Scientist: The starting design is an antibody Fv against a ribosomal protein eL8/eL30/eS12/Gadd45 domain-containing protein from Lactobacillaceae.

Target: MTIQPAQEKKILGLLGLAQRARQLTTGEELVVAGLSKKQITLVFLASDTGVNTQKKIKDKANFNHIPVVEIFTTQQLTQAIGQPRKVIGVNDPGFAKGMVSLMR

Starting design: VH: EVQLVESGGGLVKPGGSLRLSCAASGFTSSSQNSHWVRQTPEKRLEWVATINPSGSGTYFPDSVKGRFTISRDNAKNSLYLQMNSLRAEDTAVYYCARPGRERGVPWPGKIDVWGQGTTVTVSS VL: DIVMTQTPLSLSVTPGQPASISCKSSQRFDENELNIVLNWYLQKPGQSPQLLIYYVSDRASGVPDRFSGSGSGTDFTLKISRVEAEDVGVYYCMQIKGLTLTFGGGTKVEIK

Here is the predicted structure of the unmutated complex.
């Protein structure tokens, strides 16, 4: 992935806005459940996540044809949404589309 | 540059078995679903099998379930289709297909990389 | 089982004229369903399928803007604003719903 630092900052800003709008599902178990219920359009998986969680999230997201973004660390995601999370699902398609457009 | 190359096609009698291989280059094969799709002599495209990134989940249509298995060796960037109890209606060109490598977010449903195909003929 | 019905079965088009191909799914995509995988492929003579449109309306890399996709629910459309000689071949729609990939029967496009 080749994403510029300014675009990364904007994506993290959108994550913060989505959190305040209550359009995020956070945490491994809730994200897995949300993927099964087709309530998640985009997944952020911290780059420093352990191998077992990576496998579970990637397999489940790919099963549901949901993209997984792995470019941010736990620290970056925590700062963006105001709580420590390694796995974040975006529920709202509008937020997800805005984030994806910055990564294209 | 991303590429898929199928091999292992040939002529086989009904009831026989055949194993297809798909060699990938330019991918990280653990990150995406991979698929087998066949094209019949009538030019219809039919889904045959899907395997998830780890290889732990496999999926098939009823027409081949129980006769075909799909596997992957991510260390070798290879995908396999084992076909057993072959029937005349399994005659087709078999393609492997998967999402390519992108500069941005990988889209699992963007199935844009296809091999050249390998021909399987099931005939007495 | 999901059935994808593709119409017309064939088109004969004068170069520069528009073309439209319909793909109808036997199962409805819910308006709450996210990331609808509905793709369009072109298979030119002697070649493997080539992706044109993915996720209903997104053009694949290198695909000219004369190709556009749209649709919702059960009804999806591929439009070619001005058909060119290089556009000849068979067009297929494909969907992924749940665990299942389903292709339409194809539309052959020829130049007059």
């Amino acid at each position: 992935m080749t994403i510029q630092p300014a675009q990364e900052k904007k994506i993290l800003g959108l994550l913060g806005l989505a959190q305040r709008a209550r359009q995020l599902t956070t945490g491994e178990e809730l994200v897995v459940a949300g993927l099964s219920k087709k309530q998640i359009t985009l997944v952020f998986l911290a780059s420093d996540t352990g191998v077992n969680t990576q496998k579970k999230i990637k397999d489940k997201a790919n099963f549901n044809h949901i993209p997984v973004v792995e470019i941010f660390t736990t620290q970056q995601l925590t700062q963006a949404i105001g709580q420590p999370r390694k796995v974040i699902g975006v529920n709202d398609p509008g937020f997800a589309k805005g984030m994806v457009s910055l990564m294209r | 540059e991303v590429q898929l190359v199928e091999s292992g096609g040939g002529l086989v009698k009904p009831g026989g078995s055949l194993r297809l291989s798909c060699a990938a280059s330019g991918f990280t094969s653990s990150s995406q679903n991979s698929h087998w799709v066949r094209q019949t002599p009538e030019k219809r495209l039919e889904w045959v099998a899907t395997i998830n990134p780890s290889g732990s989940g496999t999926y098939f249509p009823d027409s081949v379930k129980g006769r075909f298995t799909i596997s992957r060796d991510n260390a070798k960037n290879s995908l396999y289709l084992q076909m057993n109890s072959l029937r005349a209606e399994d005659t087709a060109v078999y393609y492997c297909a998967r999402p390519g490598r992108e500069r941005g977010v990988p889209w699992p449903g963007k199935i844009d990389v296809w091999g050249q195909g390998t021909t399987v003929t099931v005939s007495s | 089982d999901i059935v994808m019905t593709q119409t017309p079965l064939s088109l004969s088009v004068t170069p520069g004229q528009p073309a439209s191909i319909s793909c109808k799914s036997s199962q409805r995509f819910d308006e709450n369903e996210l990331n609808i995988v509905l793709n369009w492929y072109l298979q030119k003579p002697g070649q493997s399928p080539q992706l044109l449109i993915y996720y209903v309306s997104d053009r694949a890399s290198g695909v000219p803007d004369r190709f556009s996709g749209s649709g919702s629910g059960t009804d999806f459309t591929l439009k070619i604003s001005r058909v060119e000689a290089e556009d000849v071949g068979v067009y297929y729609c494909m969907q992924i719903k749940g665990l299942t990939l389903t292709f339409g029967g194809g539309t052959k496009v020829e130049i007059k």

How does it sit?

Colleague: Every structure and outcome here is a computed prediction, with no binding measured. H: and L: mark the binder's heavy and light chains, target residues have no prefix, and numbering is sequential along each chain.

CDR-H1 and CDR-H2 meet the target helix bearing Asp59, Asn62 and Phe63. CDR-H3 lays H:Val105, H:Trp107 and H:Pro108 around Pro67. The light chain surrounds His65, reaches Thr41, and forms salt bridges from L:Glu33 to Lys38 and from L:Asp58 to Arg104.

Scientist: What is the expected binding outcome of H:Ser54→Lys?

Colleague: Probably diminished binding. This CDR-H2 serine hydrogen-bonds to Asp59 through both backbone and side chain, and rests against Lys55. The lysine design cannot be placed reliably, so repulsion from Lys55 is only a guess. The starting design remains the incumbent, our best so far.

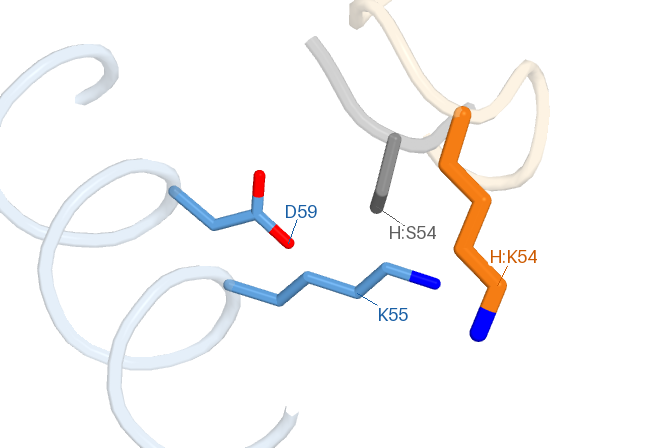
H:Ser54→Lys is shown with the old side chain gray, the new one orange, and target residues Lys55 and Asp59 blue. Dashes in these pictures mark polar contacts in a single prediction; the text goes by what most predictions agree on, which may be fewer bonds.

Scientist: Is binding preserved, improved, or reduced following H:Pro53→Asn?

Colleague: Improved, the prediction says. Proline in CDR-H2 simply lies against Asp59 and Asn62, whereas asparagine hydrogen-bonds to both. An amide seems to suit this polar helix face, even at the cost of H:Ser54's backbone bond and some packing elsewhere. This becomes the incumbent.

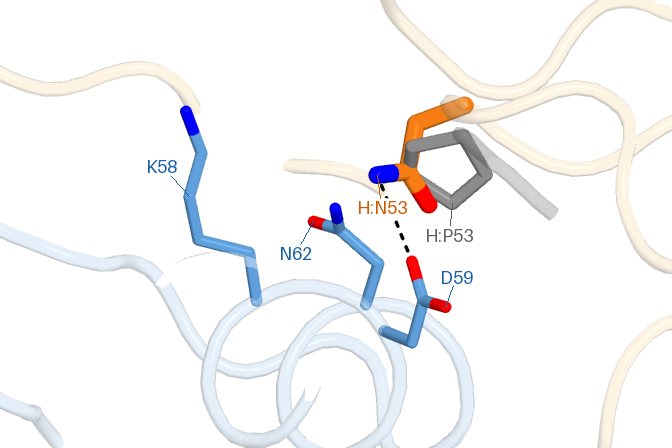
H:Pro53→Asn is shown with target Lys58, Asp59 and Asn62.

Scientist: Is binding impaired by H:Asn33→Gln?

Colleague: Yes, predicted binding is badly impaired. In the incumbent, this CDR-H1 asparagine only grazes Asn62. The longer glutamine presses against it, but the design loses H:Asn53's bond to Asp59, L:Tyr55's bond to the His65 backbone and the Lys38 salt bridge. The added length may unsettle the wider fit.

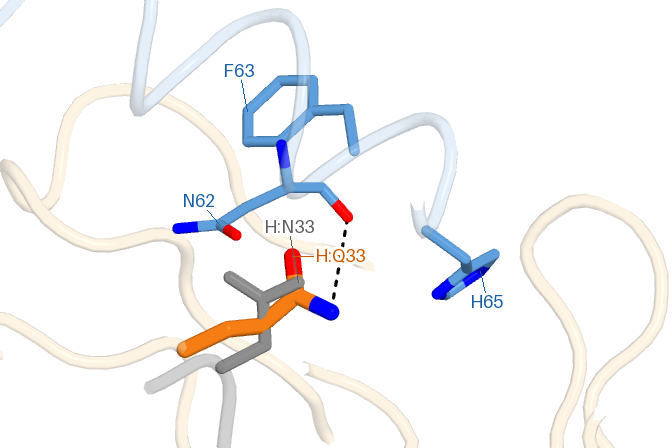
H:Asn33→Gln appears beside target Asn62, Phe63 and His65.

Scientist: Is the interaction likely to be reinforced by L:Asn35→Phe?

Colleague: Yes, it is predicted to be reinforced. The CDR-L1 asparagine rests on Ile66, while phenylalanine covers Pro67 and Val100, a nonpolar patch that plausibly welcomes a ring. The Lys38 salt bridge goes, but H:Arg103 gains a backbone-to-backbone hydrogen bond with Met1, and H:Trp107 takes over from H:Val105 against Met103. This is the new incumbent.

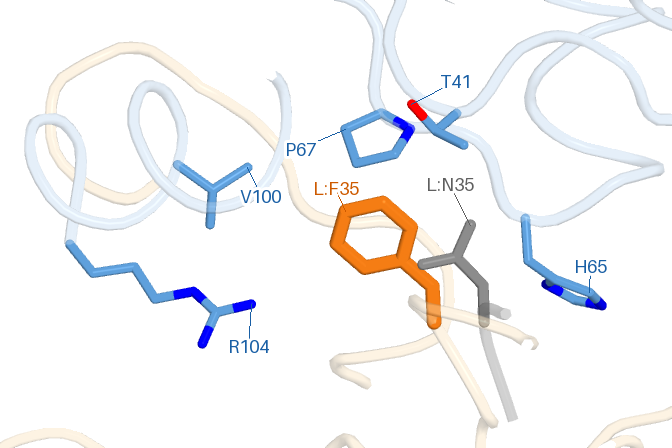
L:Asn35→Phe is shown near target Thr41, Pro67 and Val100, with the old binder laid onto the new pose.

Scientist: Rate L:Leu34→Glu as a modification to binding.

Colleague: Very harmful, by the prediction. This CDR-L1 leucine lies against Ala96 and Lys97, and the glutamate design has no dependable pose. Even with a lysine nearby, the spot may need nonpolar packing more than a negative charge.

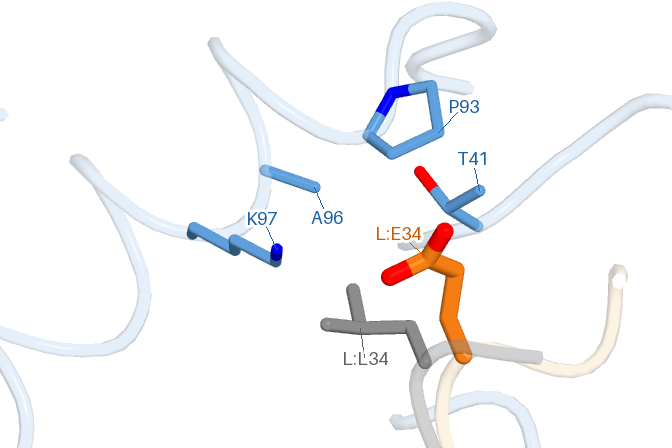
L:Leu34→Glu is shown near target Ala96 and Lys97, with the variant laid onto the earlier design's pose.

Scientist: Does the H:Asn52→His/L:Ile96→Asn design still hold onto the target as well as the incumbent?

Colleague: No, it is expected to hold on far less well. In CDR-H2, histidine turns a marginal contact with Asp59 into packing and a hydrogen bond. In CDR-L3, asparagine keeps isoleucine's contact with His65 and adds a backbone hydrogen bond. These apparent gains do not explain the decline.

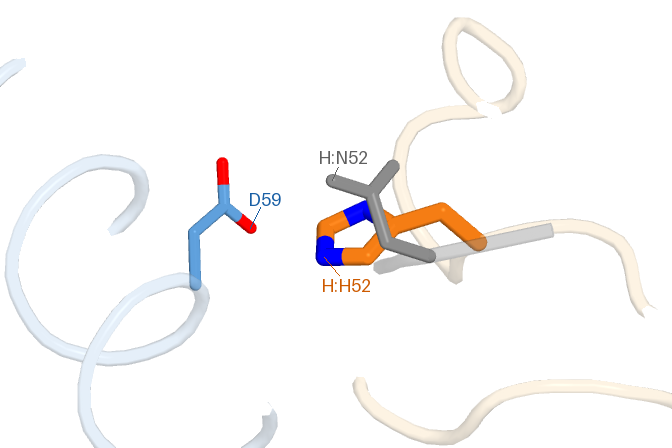
H:Asn52→His is shown with target Asp59.

Scientist: What outcome is expected from H:Arg103→Gly?

Colleague: Greatly diminished binding is expected. This CDR-H3 arginine spans both ends of the target chain, contacting Met1, Thr2, Ile3 and Arg104 and hydrogen-bonding to the backbones of Met1 and Arg104. Glycine keeps no stable contact, presumably because it lacks the reach and loosens the loop.

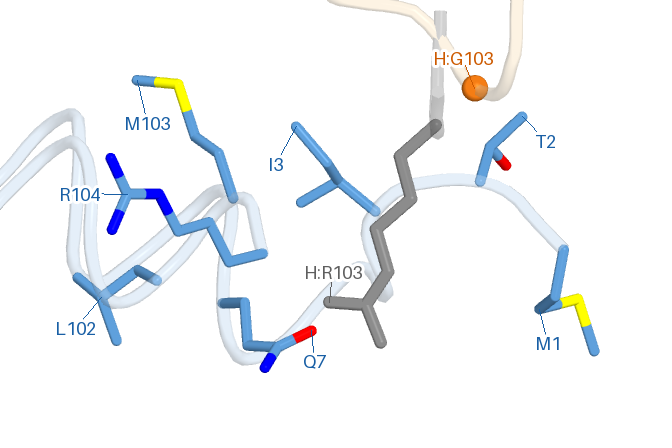
H:Arg103→Gly appears among target residues including Met1, Thr2, Ile3 and Arg104.

Scientist: Does L:Phe35→Tyr preserve, improve, or reduce binding?

Colleague: It sharply reduces predicted binding. Tyrosine keeps Pro67 but leaves Val100, touching Ile66 and hydrogen-bonding to the Thr41 backbone. CDR-H3 loses its Met1 bond and some packing against Met103 and Pro67. Satisfying the added hydroxyl may draw the ring out of its nonpolar seat.

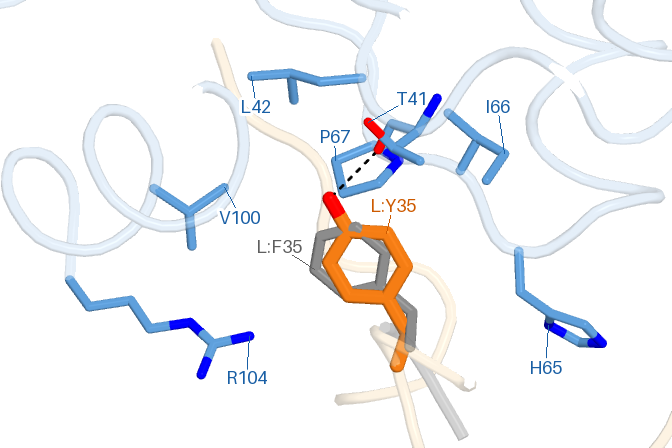
L:Phe35→Tyr is shown with target Thr41, Ile66, Pro67 and Val100.

Scientist: Is binding impaired by H:Ser54→Leu?

Colleague: Yes, severely, as modelled. Leucine leans on Lys55 and gives up serine's hydrogen bond to Asp59. H:Asn52 picks up a bond to that aspartate, but the Met1 bond and L:Val37's contact with His65 disappear. Together with the lysine result, this suggests a preference for a small polar side chain.

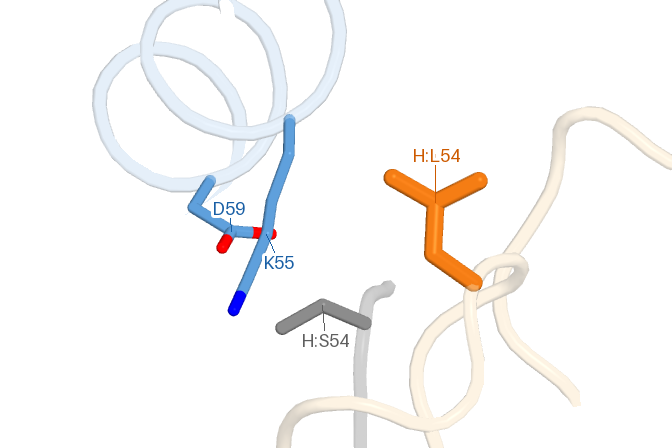
H:Ser54→Leu appears beside target Lys55 and Asp59.

Scientist: Is H:Asn52→Leu/H:Pro108→Gln likely to reinforce the interaction?

Colleague: No, it is predicted to undermine it. Leucine meets Asp59 and Asn62 where asparagine made little contact. In CDR-H3, however, glutamine gives up proline's packing against His65 and Pro67 and merely brushes Asn62. H:Arg103 also loses its bonds to both target ends. Removing a rigid proline may relax the loop, though neither substitution is isolated.

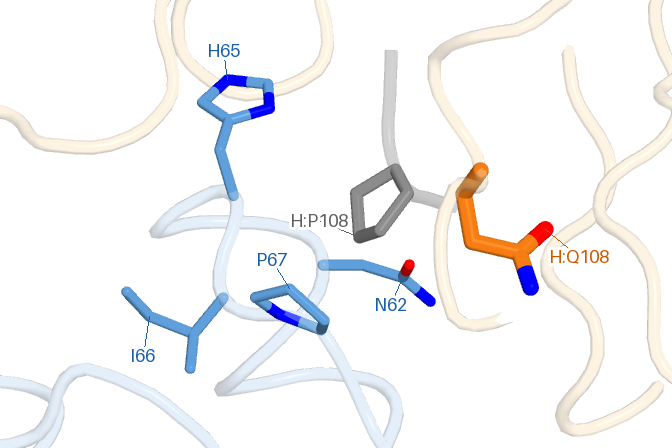
H:Pro108→Gln is shown with target Asn62, His65, Ile66 and Pro67.

Scientist: How would you rate H:Tyr59→Leu/L:Asp58→Thr?

Colleague: Most likely very harmful to computed binding. The CDR-H2 tyrosine sits against Phe63, which leucine scarcely reaches. In CDR-L2, threonine replaces the Arg104 salt bridge with a hydrogen bond. CDR-H1 gains bonds to Asn62, but H:Arg103 loses those to Met1 and Arg104. The missing ring, the missing charge or both could be responsible.

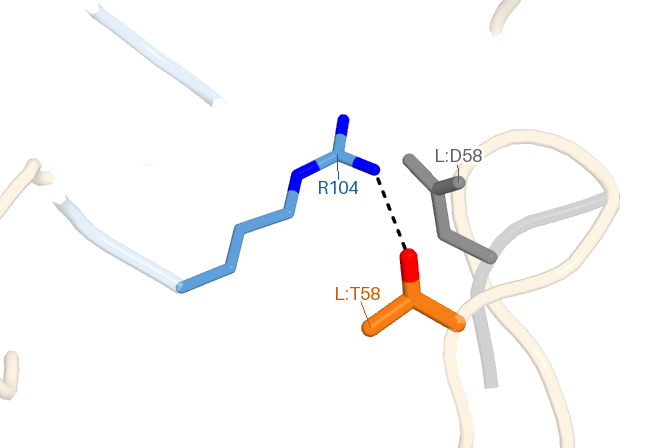
L:Asp58→Thr is shown with target Arg104.

Scientist: Does the H:Asn33→Asp/H:Val105→Thr design hold on as well as the incumbent?

Colleague: No, its predicted hold is far weaker. The asparagine skims Asn62 and the CDR-H3 valine rests on Val69, but the new design has no trustworthy pose to compare. An acid near the Asp59 helix or a hydroxyl against nonpolar Val69 might each be costly.

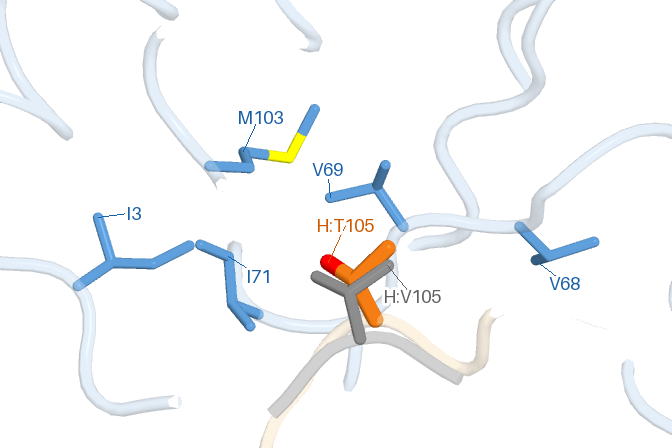
H:Val105→Thr appears among target Ile3, Val68, Val69, Ile71 and Met103.

Scientist: What is the expected outcome of L:Asp58→Leu/L:Lys97→Asn?

Colleague: Much diminished binding is expected. Leucine cannot form aspartate's salt bridge and hardly meets Arg104, while the CDR-L3 residue only grazes His65 as either lysine or asparagine. CDR-H3 gains some packing, yet H:Arg103 again loses its bonds to both ends. I suspect the lost salt bridge, though the pairing leaves that unproven.

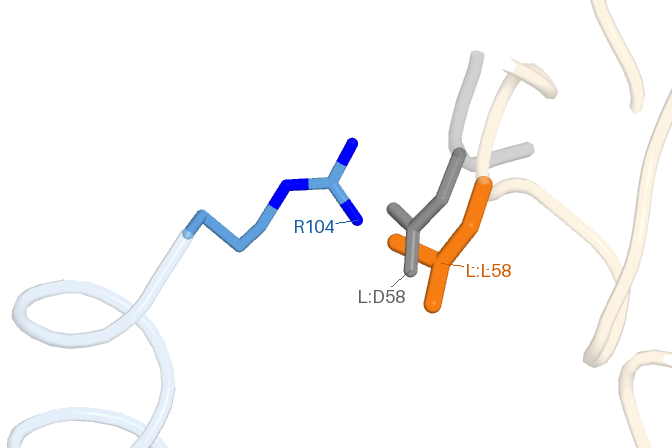
L:Asp58→Leu appears beside target Arg104.

Scientist: Is binding preserved, improved, or reduced following H:Lys110→Arg/L:Ile96→Ser?

Colleague: Improved, according to the prediction. Neither lysine nor arginine at this CDR-H3 position touches the target consistently, and serine makes less contact with His65 than isoleucine does. The contacts leave the gain unexplained, and neither substitution can be credited alone. Both carry forward in the new incumbent.

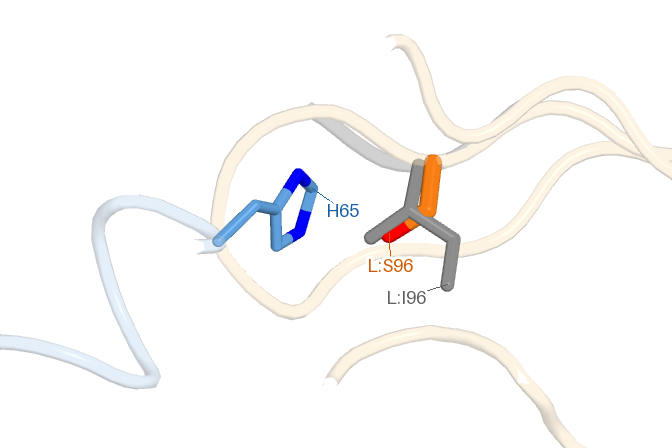
L:Ile96→Ser is shown with target His65.

Scientist: Does H:Ser54→Met impair binding?

Colleague: Yes, modelled binding is impaired. Methionine stretches along Lys55, Lys58 and Asp59 but forfeits serine's hydrogen bonds to Asp59, and H:Arg103 lets go of Arg104. Extra packing, here and elsewhere, apparently cannot replace what the small hydroxyl-bearing residue provides.

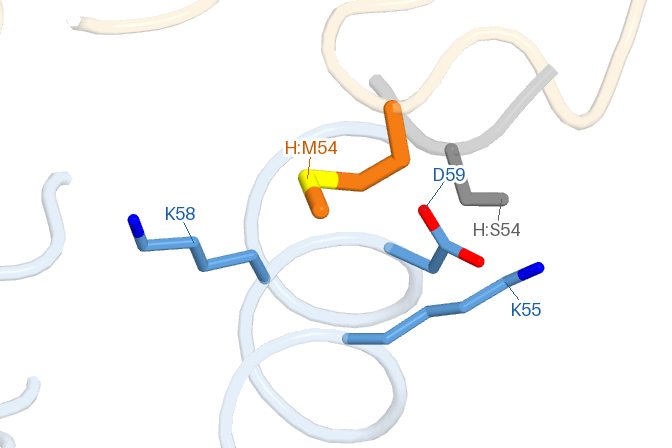
H:Ser54→Met appears beside target Lys55, Lys58 and Asp59.

Scientist: Is the interaction likely to be reinforced by H:Arg101→Lys/L:Ser96→Phe?

Colleague: No, the prediction has it strongly undermined. The CDR-H3 position makes no lasting target contact before or after. Phenylalanine packs against His65, which serine only brushes, while H:Pro108 loses Ile66. The ring might crowd this region, but its effect cannot be separated from the lysine's.

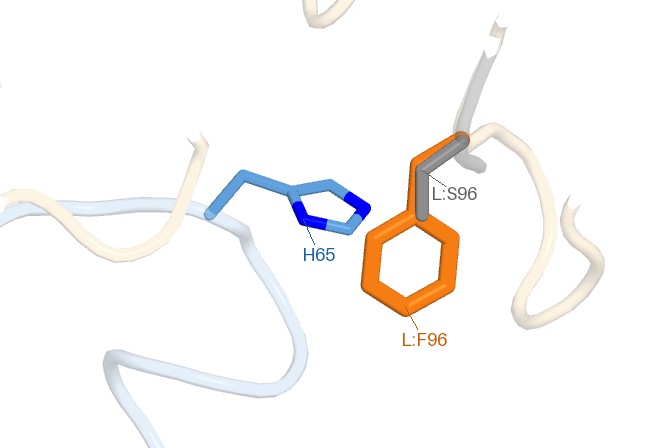
L:Ser96→Phe is shown with target His65.

Scientist: Rate H:Arg101→Lys/L:Phe35→Leu as a modification.

Colleague: Very harmful to predicted binding. The binder shifts, and leucine lands on Lys10, Gly13 and Leu14 instead of phenylalanine's Pro67 and Val100. H:Lys101 ends up near the target's Lys97, where like charges may repel, and CDR-H3 loses contacts with Ile66, Val69 and Arg104. Either substitution could drive the move.

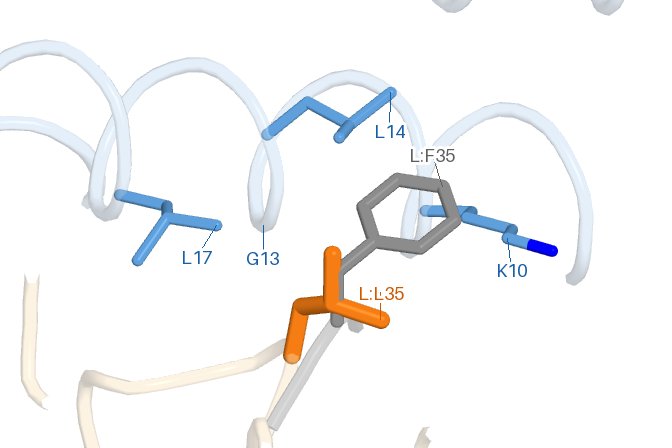
L:Phe35→Leu is shown near target Lys10, Gly13, Leu14 and Leu17, with the old binder laid onto the new pose.

Scientist: With L:Phe35→Leu alone, does the design hold on as well as the incumbent?

Colleague: No, it is predicted to hold on far less well. Phenylalanine's seat on Pro67 and Val100 gives way to an uncertain pose, so this substitution is damaging even without the lysine. Being nonpolar seems insufficient here, and the broad, flat ring probably matters.

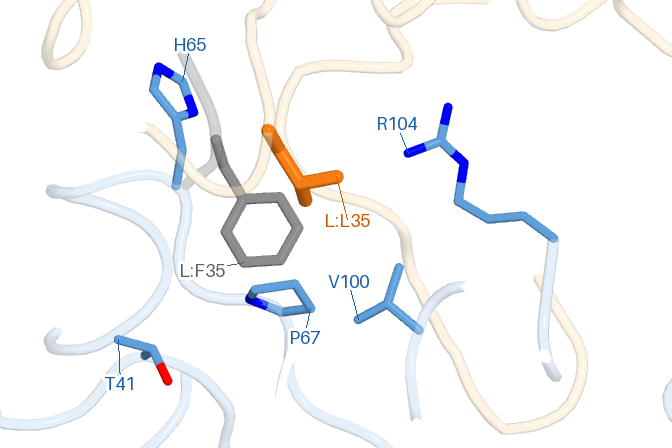
L:Phe35→Leu appears with target Thr41, His65, Pro67, Val100 and Arg104.

Scientist: Which design is best overall?

Colleague: The one carrying H:Pro53→Asn/H:Lys110→Arg/L:Asn35→Phe/L:Ile96→Ser. It is predicted to be far better than the start, and its interface is modelled with confidence.

Final design: VH: EVQLVESGGGLVKPGGSLRLSCAASGFTSSSQNSHWVRQTPEKRLEWVATINNSGSGTYFPDSVKGRFTISRDNAKNSLYLQMNSLRAEDTAVYYCARPGRERGVPWPGRIDVWGQGTTVTVSS VL: DIVMTQTPLSLSVTPGQPASISCKSSQRFDENELFIVLNWYLQKPGQSPQLLIYYVSDRASGVPDRFSGSGSGTDFTLKISRVEAEDVGVYYCMQSKGLTLTFGGGTKVEIK

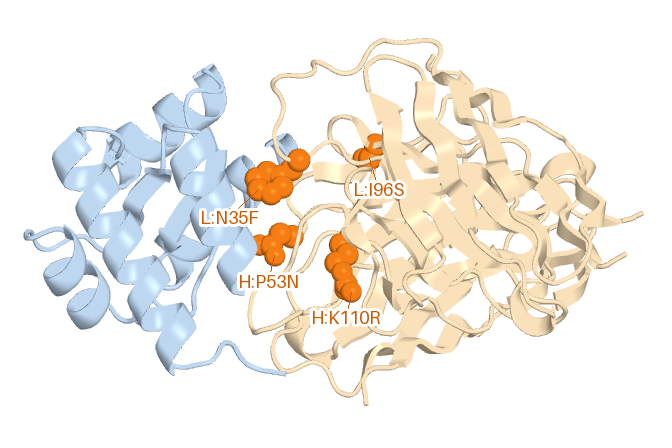
The whole final complex is shown with the target pale blue, the binder pale orange, and side chains that differ from the start as orange spheres.

Scientist: What does this target want from a binder?

Colleague: The predictions favor compact hydrogen-bonding residues facing Asp59, namely H:Asn53 and H:Ser54. Over Pro67 and Val100 they favor a plain aromatic ring, with L:Phe35 outperforming asparagine, tyrosine and leucine. They also favor keeping nonpolar L:Leu34 against Ala96 and Lys97, and the long H:Arg103 across the target's two ends.

Further packing comes from H:Val105, H:Trp107 and H:Pro108 along the loop from His65 to Val69, and from H:Tyr59 and L:Leu99 on Phe63, while L:Asp58 pairs with Arg104. Support for these is less direct, resting on contacts or paired substitutions. Likewise, H:Arg110 and L:Ser96 are favored only as a pair.

The predictions argue against long side chains in place of H:Ser54, glutamine in place of H:Asn33, and glutamate in place of L:Leu34. They also caution against trusting a new local contact by itself, since many designs that gain one lose H:Arg103's bonds elsewhere and fare worse overall.